Student: The target is PTS sugar transporter subunit IIB from Anaerolineae: MAKKIKIVTVCGCGLGSSLMAAQTIDKIVKEFGLTPKIEASDVGTAKGYASDIIITTTMLKSRVGEVPGTPVLAVKSFMNEDELREVMRPHLEEFKKKHNL

The starting binder is a nanobody, numbered sequentially along its chain: QVQLVESGGGLVQAGDSLTLSCAASGRTDSIDAIGWFRQHPGKEREFVASIYFKWDLLYYADSVKGRFTISRDDVKNMVYLQMNSLKPEDTAVYYCAAIVDLDVEKKRYEYKYWGQGTQVTVSS

Predicted complex (target, then binder):
């Protein structure tokens, strides 16, 4: 019954950076009372996954493109927690409303 | 303190699917992540896929993206590797392994506990 928010990340980075990004995203998602499921992806495969949010960088957003029904969010850096929180905030709030959370 | 046992290996043909299982026992509450590795004869173990329990983070090697899926059942203390569209180059002994002292800030993500392995053979 646990409802997890599915997040795909596209950053073009290695394992260490992906773990740091996941840690930051987890912190932000939990501030909104949600639990995340996070998959690190690349530009070519991100659109093929069913997800609630795709987060990428401003440099990669145009290459990821639009995904019908799924917001594609862009940040300058996954290491900027404040930027990431503010970009994610409206979509996390919408997710909670959609699922009565 | 943690024991891991792989199962589900076998002989299959190219294009087939196979699901591997990793059963964890002992101090399973201390496990932070489970990863799958594979090893061809005479070669080093190579990473395949991992799941980090705290964030439910899935991470895959480039060679298996889109074909393999890692998942878990934490009630049964099981982690699975679903392998689709298998190729002869996927032939290897597959190991599951566990991280128990994950510390991302200190770059501590070593796998300390390992299973004995299960053979997967993909014939052409």
């Amino acid at each position: 019954m646990a409802k997890k928010i599915k997040i795909v990340t596209v950053c073009g980075c290695g394992l260490g950076s992906s773990l740091m990004a996941a840690q930051t995203i987890d912190k932000i998602v939990k501030e909104f009372g949600l639990t995340p499921k996070i998959e690190a992806s690349d530009v070519g495969t991100a659109k093929g996954y069913a997800s609630d949010i795709i987060i990428t960088t401003t440099m990669l957003k145009s290459r990821v493109g639009e995904v019908p029904g799924t917001p594609v969010l862009a940040v300058k850096s996954f290491m900027n927690e404040d930027e990431l929180r503010e970009v994610m905030r409206p979509h996390l709030e919408e997710f909670k409303k959609k699922h009565n959370l | 303190q943690v024991q891991l046992v792989e199962s589900g290996g076998g002989l299959v043909q190219a294009g087939d699917s196979l699901t591997l299982s990793c059963a964890a026992s002992g101090r399973t509450d201390s496990i932070d992540a489970i990863g799958w590795f594979r090893q061809h004869p005479g070669k080093e173990r190579e990473f395949v896929a991992s799941i980090y329990f705290k964030w439910d983070l899935l991470y895959y090697a480039d060679s298996v993206k889109g074909r393999f899926t890692i998942s878990r059942d934490d009630v049964k203390n099981m982690v699975y590797l679903q392998m689709n569209s298998l190729k002869p180059e996927d032939t290897a002994v597959y190991y599951c392994a566990a991280i128990v002292d994950l510390d991302v800030e200190k770059k501590r993500y070593e796998y300390k506990y390992w299973g004995q392995g299960t053979q997967v053979t993909v014939s052409s």

Where is the site?

Tutor: It spans a helical stretch of the target from Leu15 to Lys30, a strand from Pro36 to Ala40, and loop residues including Lys4 and Asp42. All structures and binding effects here are computed and would need confirming by experiment. We'll call the best design so far the template.

Student: Binder Glu105, in CDR3, has no assignable contacts, because the starting design has no reliable pose. Before I order Glu105Asp, does it hurt binding?

Tutor: No, it's predicted to help, and this mutant becomes the template. A pose emerges in which Asp105 hydrogen-bonds to target Gln23. The charge is unchanged, so the shorter side chain probably places it better.

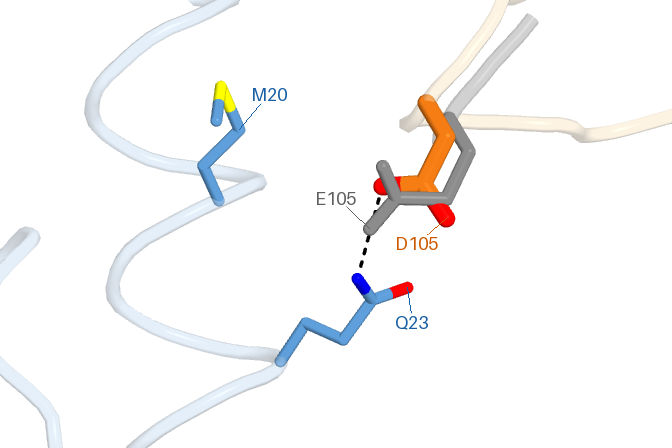
Glu105Asp beside target Met20 and Gln23, with the old side chain gray, the new one orange and target residues blue. Only one of the repeated predictions is pictured each time, with dashes for its possible hydrogen bonds; some don't hold up in repeat predictions, and the text doesn't count them.

Student: Does Asp105Tyr, replacing that partner of target Gln23, make a better binder?

Tutor: No, a worse one by prediction, so Asp105 stays. The pose becomes uncertain again. Tyrosine can hydrogen-bond, but its ring may hold the hydroxyl too far out.

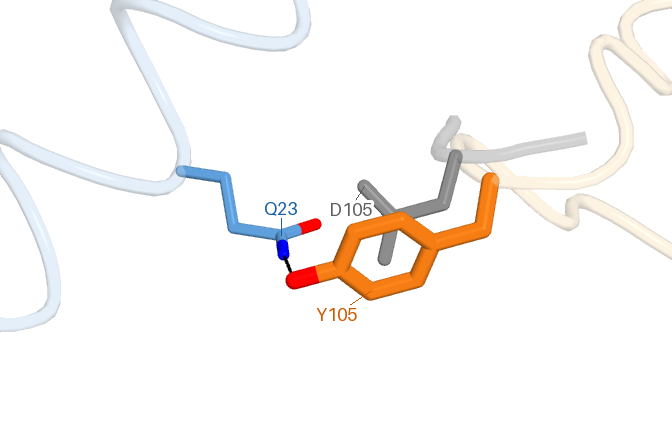
Asp105Tyr beside target Gln23.

Student: Would Asp105Phe, at the same contact with target Gln23, be a stronger or weaker candidate?

Tutor: Weaker, the prediction suggests, again without a dependable pose. With glutamate and both aromatics trailing aspartate, this position seems to suit a short polar side chain.

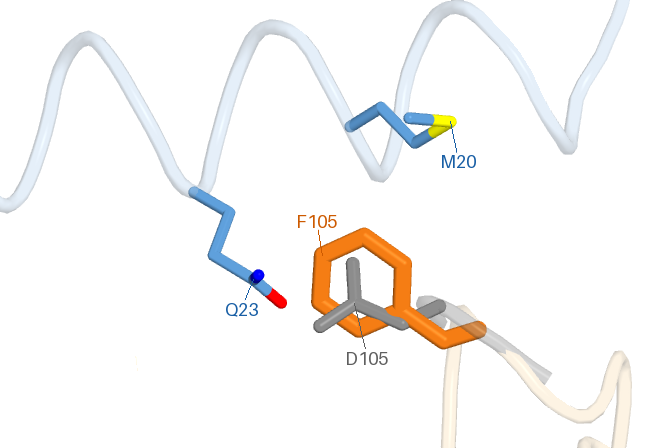
Asp105Phe beside target Met20 and Gln23.

Student: In CDR2, binder Leu58 rests against target Glu39 and makes backbone hydrogen bonds with Ile38 and Ala40. Predict the effect of Leu58Ser on complex formation.

Tutor: It's predicted to be about unaffected, and the template keeps leucine. Serine loses the packing but retains the backbone bonds. Those pair the binder with the target's strand, and probably matter more than leucine's side chain.

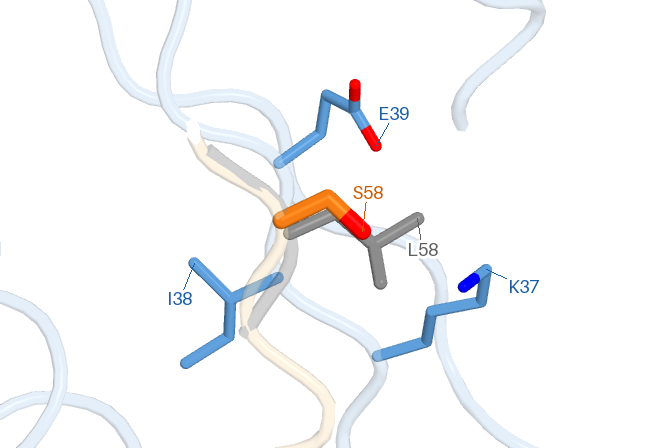
Leu58Ser beside target Lys37, Ile38 and Glu39.

Student: Its neighbour Leu57 touches target Ala22, Ile38 and Glu39. Does Leu57Phe weaken the interaction?

Tutor: No, the modelled interaction tightens, and Phe57 joins the template. The ring keeps target Ala22 and Ile38, leaves Glu39, and reaches Ser18, Leu19 and Ala40. It likely fills the largely nonpolar space between helix and strand more completely.

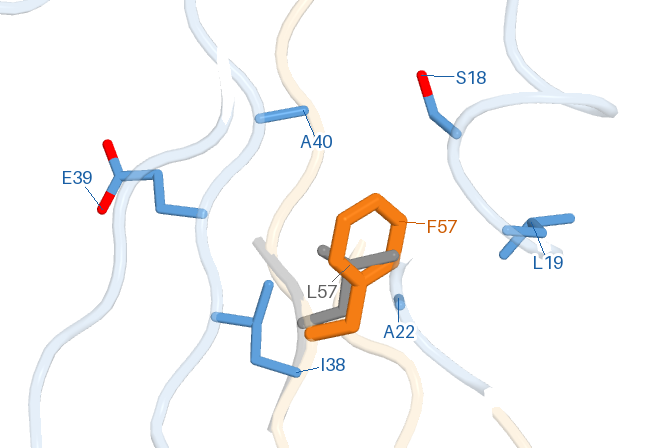
Leu57Phe among target Ser18, Leu19, Ala22, Ile38, Glu39 and Ala40.

Student: Also in CDR2, Tyr59 contacts target Leu15, Ser18 and Ala40, and hydrogen-bonds to the Leu15 backbone. Can you tell me whether Tyr59Met damages the interface?

Tutor: No, it's expected to benefit binding, so we carry it forward. Met59 touches only target Leu15, and binder Tyr52 loses its contact with that residue. A flexible side chain may fit more comfortably, but the contacts don't explain the gain.

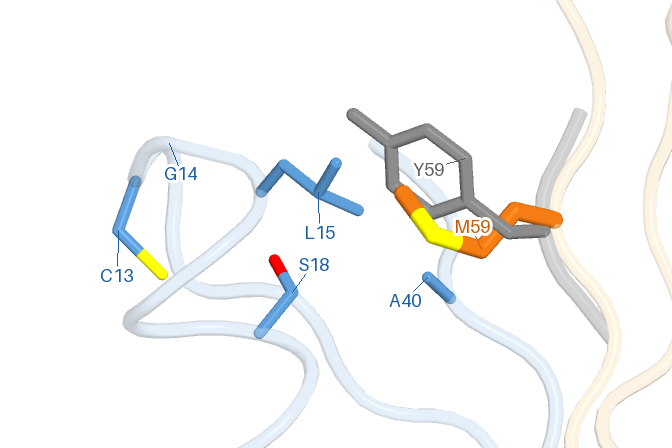
Tyr59Met near target Cys13, Gly14, Leu15, Ser18 and Ala40.

Student: Binder Trp55, in the same loop, lies against target Leu19, Gln23 and Asp26. Before Trp55Arg goes on my order sheet, does it hurt binding?

Tutor: Yes, predicted binding suffers badly, and no trustworthy pose remains. Arginine could in principle pair with target Asp26, but that apparently can't replace a broad ring lying along the helix. Trp55 stays.

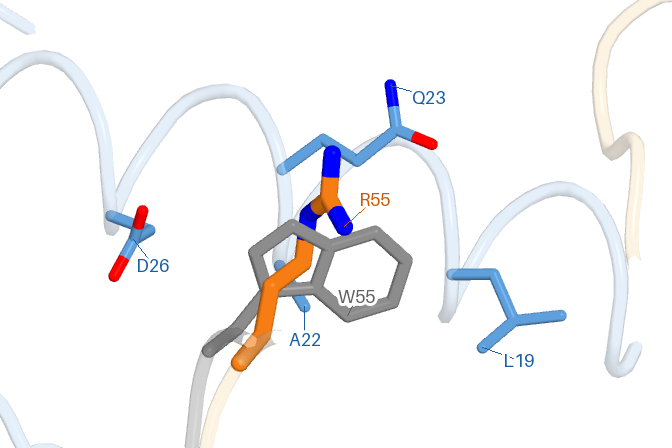
Trp55Arg beside target Leu19, Ala22, Gln23 and Asp26.

Student: In CDR3, Tyr109 covers target Leu15, Gly16 and Leu19. Does Tyr109Arg improve the binder?

Tutor: No, it's predicted to be far worse, and the binder can't be placed with confidence. Leucines and glycine offer a nonpolar surface, which probably suits a ring and gives a charge nothing to pair with.

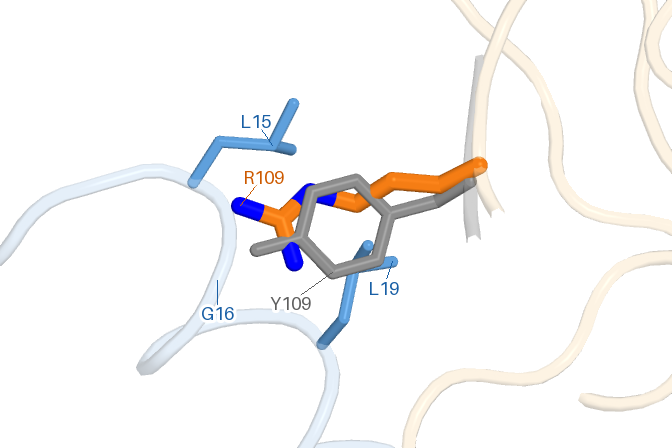
Tyr109Arg beside target Leu15, Gly16 and Leu19.

Student: Val104, also in CDR3, sits against target Leu19 and Met20. Would the Val104Leu mutant be stronger or weaker?

Tutor: Weaker, going by the prediction, so valine stays. Leucine keeps those contacts and adds target Gln23, while binder Leu58 picks up target Lys37. More contact needn't mean a better fit, and the extra bulk may crowd the helix.

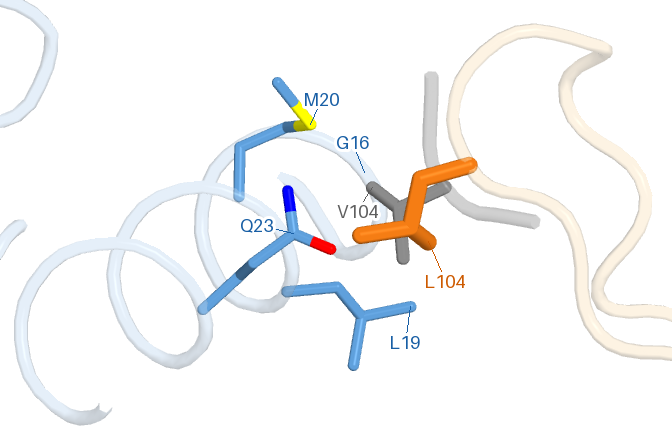
Val104Leu beside target Gly16, Leu19, Met20 and Gln23.

Student: Back to binder Tyr109, over target Leu15, Gly16 and Leu19. What do you predict for complex formation with Tyr109Phe?

Tutor: It's predicted to be disfavoured, and the template is unchanged. Phenylalanine touches the same residues, so the contacts don't reveal why removing the hydroxyl costs anything.

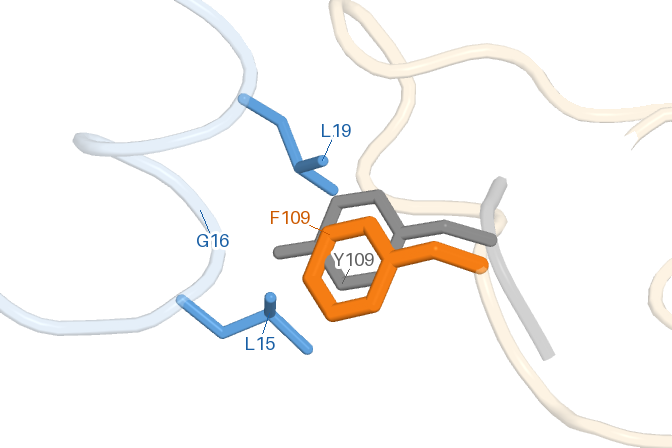
Tyr109Phe beside target Leu15, Gly16 and Leu19.

Student: Val104Gly removes the binder side chain that meets target Leu19 and Met20. Does it weaken the interaction?

Tutor: Yes, the computed interaction weakens greatly, leaving no convincing pose. Glycine probably both removes nonpolar packing and loosens the loop. Since leucine also falls short, valine's size seems to fit best of those tried.

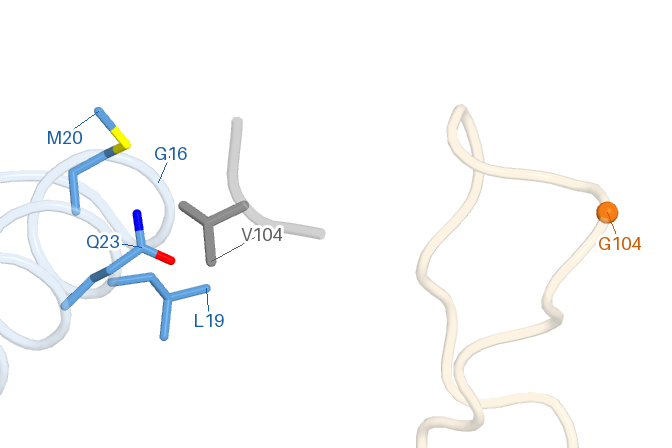
Val104Gly laid onto the earlier design's pose, beside target Gly16, Leu19, Met20 and Gln23.

Student: In CDR2, Asp56 forms a salt bridge with target Lys4, touches Lys37 and bonds backbone to backbone with Ile38. Could you tell me whether Asp56Glu damages the interface?

Tutor: Yes, binding is expected to suffer, so we leave it out. Glutamate keeps those contacts and adds a salt bridge to target Lys37, which binder Leu58 also reaches. However, binder Trp55 loses target Leu19. The longer side chain may shift the loop at the expense of helix packing.

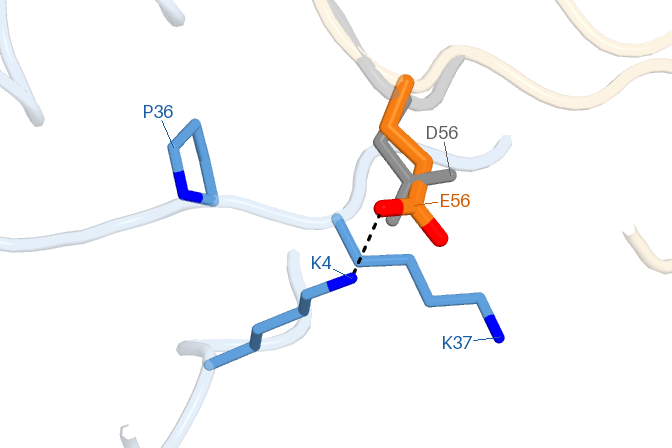
Asp56Glu beside target Lys4, Pro36 and Lys37.

Student: Nearby, binder Lys54 only grazes target Asp26 and Lys30. Before I order Lys54Glu, would it hurt binding?

Tutor: Yes, predicted binding drops, and lysine stays. Glutamate is just as peripheral, while binder Tyr109 loses target Gly16. Repulsion from target Asp26 is possible, but such faint contacts don't settle the cause.

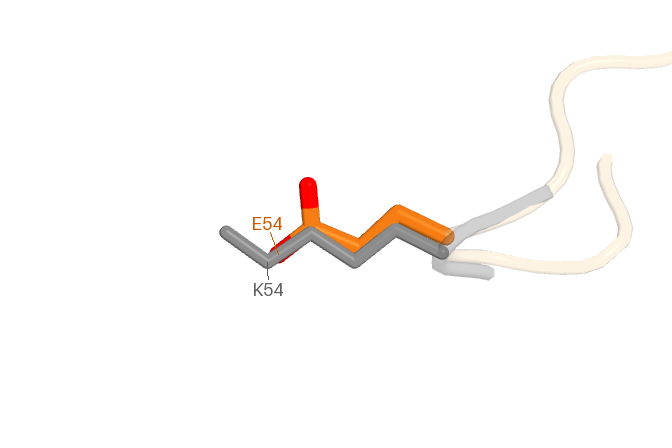
Lys54Glu, with no target residue close enough to be drawn.

Student: Take binder Asp56 again, with its salt bridge to target Lys4 and its contacts with Lys37 and Ile38. Does Asp56Asn make a better binder?

Tutor: Yes, it's predicted to, and this becomes the template. Asn56 gives up the salt bridge, keeps the other contacts and hydrogen-bonds to the backbone of target Pro36. The binder's Lys54 backbone also bonds to target Lys30, and its Leu58 meets target Lys37. Asparagine is aspartate's size but can donate a hydrogen bond, which seems more useful here than either acid's charge.

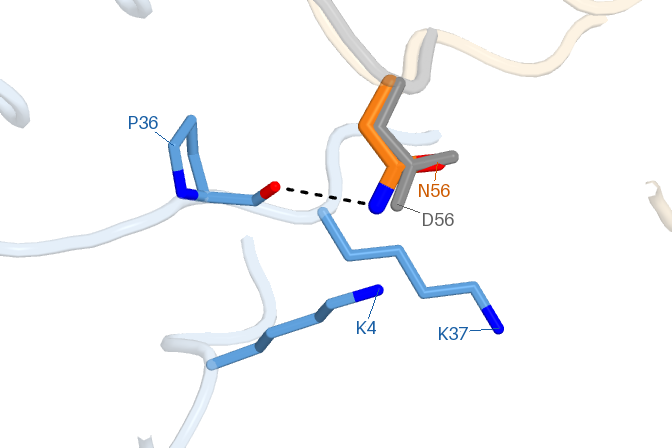
Asp56Asn beside target Lys4, Pro36 and Lys37.

Student: Binder Phe57 sits among target Ser18, Leu19, Ala22, Ile38 and Ala40. Would Phe57Lys be a stronger or weaker candidate?

Tutor: Far weaker, by prediction, with no settled pose, so Phe57 remains. Leucine and phenylalanine both fit this space, whereas lysine would probably have to bury an unpaired charge.

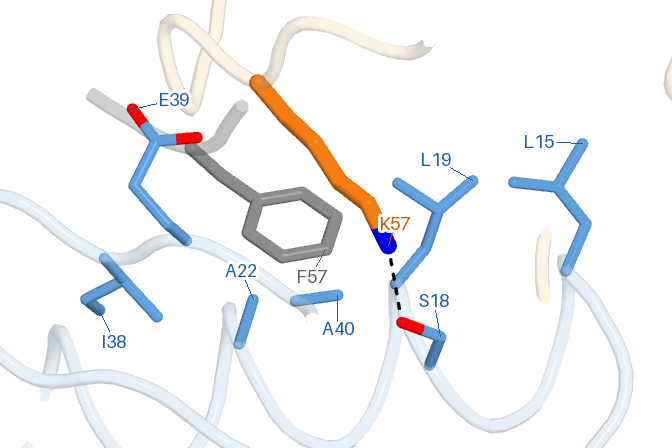
Phe57Lys among target Leu15, Ser18, Leu19, Ala22, Ile38, Glu39 and Ala40.

Student: Binder Leu58 now touches target Lys37 and Glu39, with backbone bonds to Ile38 and Ala40. Binder Tyr109 covers target Leu15, Gly16 and Leu19. Can you tell me whether Leu58Phe and Tyr109Phe together damage the interface?

Tutor: No, the pair is expected to benefit binding, and both are kept. Each position retains its partners, so the contacts don't explain the improvement. Tyr109Phe alone loses ground on an earlier template, which hints that Phe58 helps, perhaps by lying across the strand's long side chains. But no mutant isolates Leu58Phe, so the credit belongs to the pair.

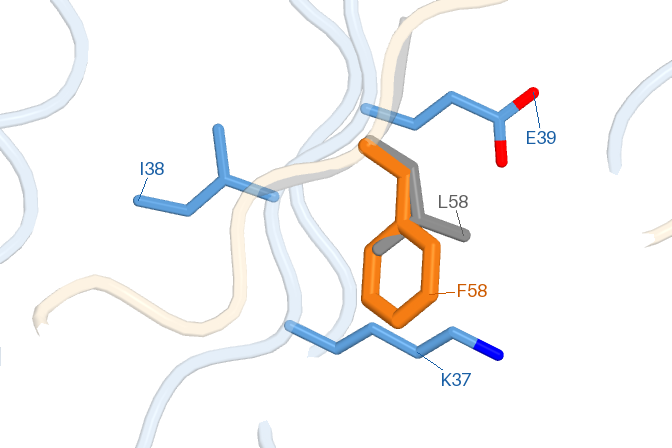
Leu58Phe beside target Lys37, Ile38 and Glu39.

Student: Which design is best overall?

Tutor: That one, carrying Asp56Asn, Leu57Phe, Leu58Phe, Tyr59Met, Glu105Asp and Tyr109Phe. It has a confidently modelled interface and is predicted to be far better than the start: QVQLVESGGGLVQAGDSLTLSCAASGRTDSIDAIGWFRQHPGKEREFVASIYFKWNFFMYADSVKGRFTISRDDVKNMVYLQMNSLKPEDTAVYYCAAIVDLDVDKKRFEYKYWGQGTQVTVSS

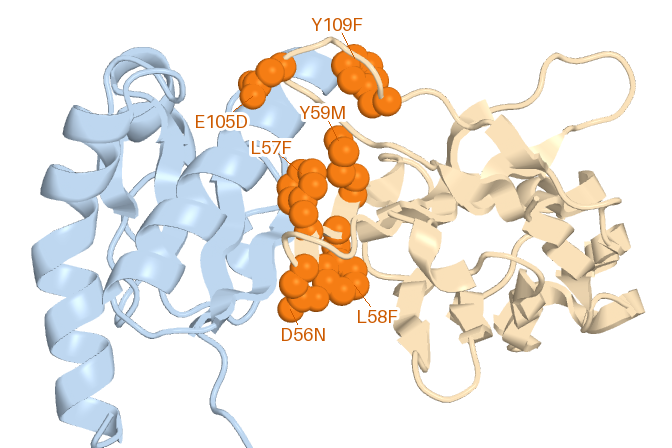
The final complex, with the target pale blue, the binder pale orange and side chains that differ from the start as orange spheres.

Student: So what does this target want from a binder?

Tutor: The predictions favour backbone pairing with its strand and nonpolar cover for its helix. Binder positions 56 and 58 supply the pairing with target Ile38 and Ala40. A short, neutral hydrogen-bond donor suits 56, while 58 is more tolerant.

Target Leu19 is the hub of the packing, met by binder Tyr52, Trp55, Phe57, Val104 and Phe109. The preference is for aromatics at 55, 57 and 109, compact valine at 104, and methionine at 59 beside target Leu15. Phe109 is supported only alongside Phe58. Aspartate does best at 105, although its bond to target Gln23 doesn't appear in the final model.

In the binder's framework, Tyr60 touches target Glu39, and Lys65 forms a salt bridge with target Asp42. Binder Asp62 puts a like charge near that same residue, but no mutant probes these positions.

The predictions argue against positive charges at binder positions 55, 57 and 109, glycine or leucine at 104, larger residues at 105, and glutamate at 54 or 56.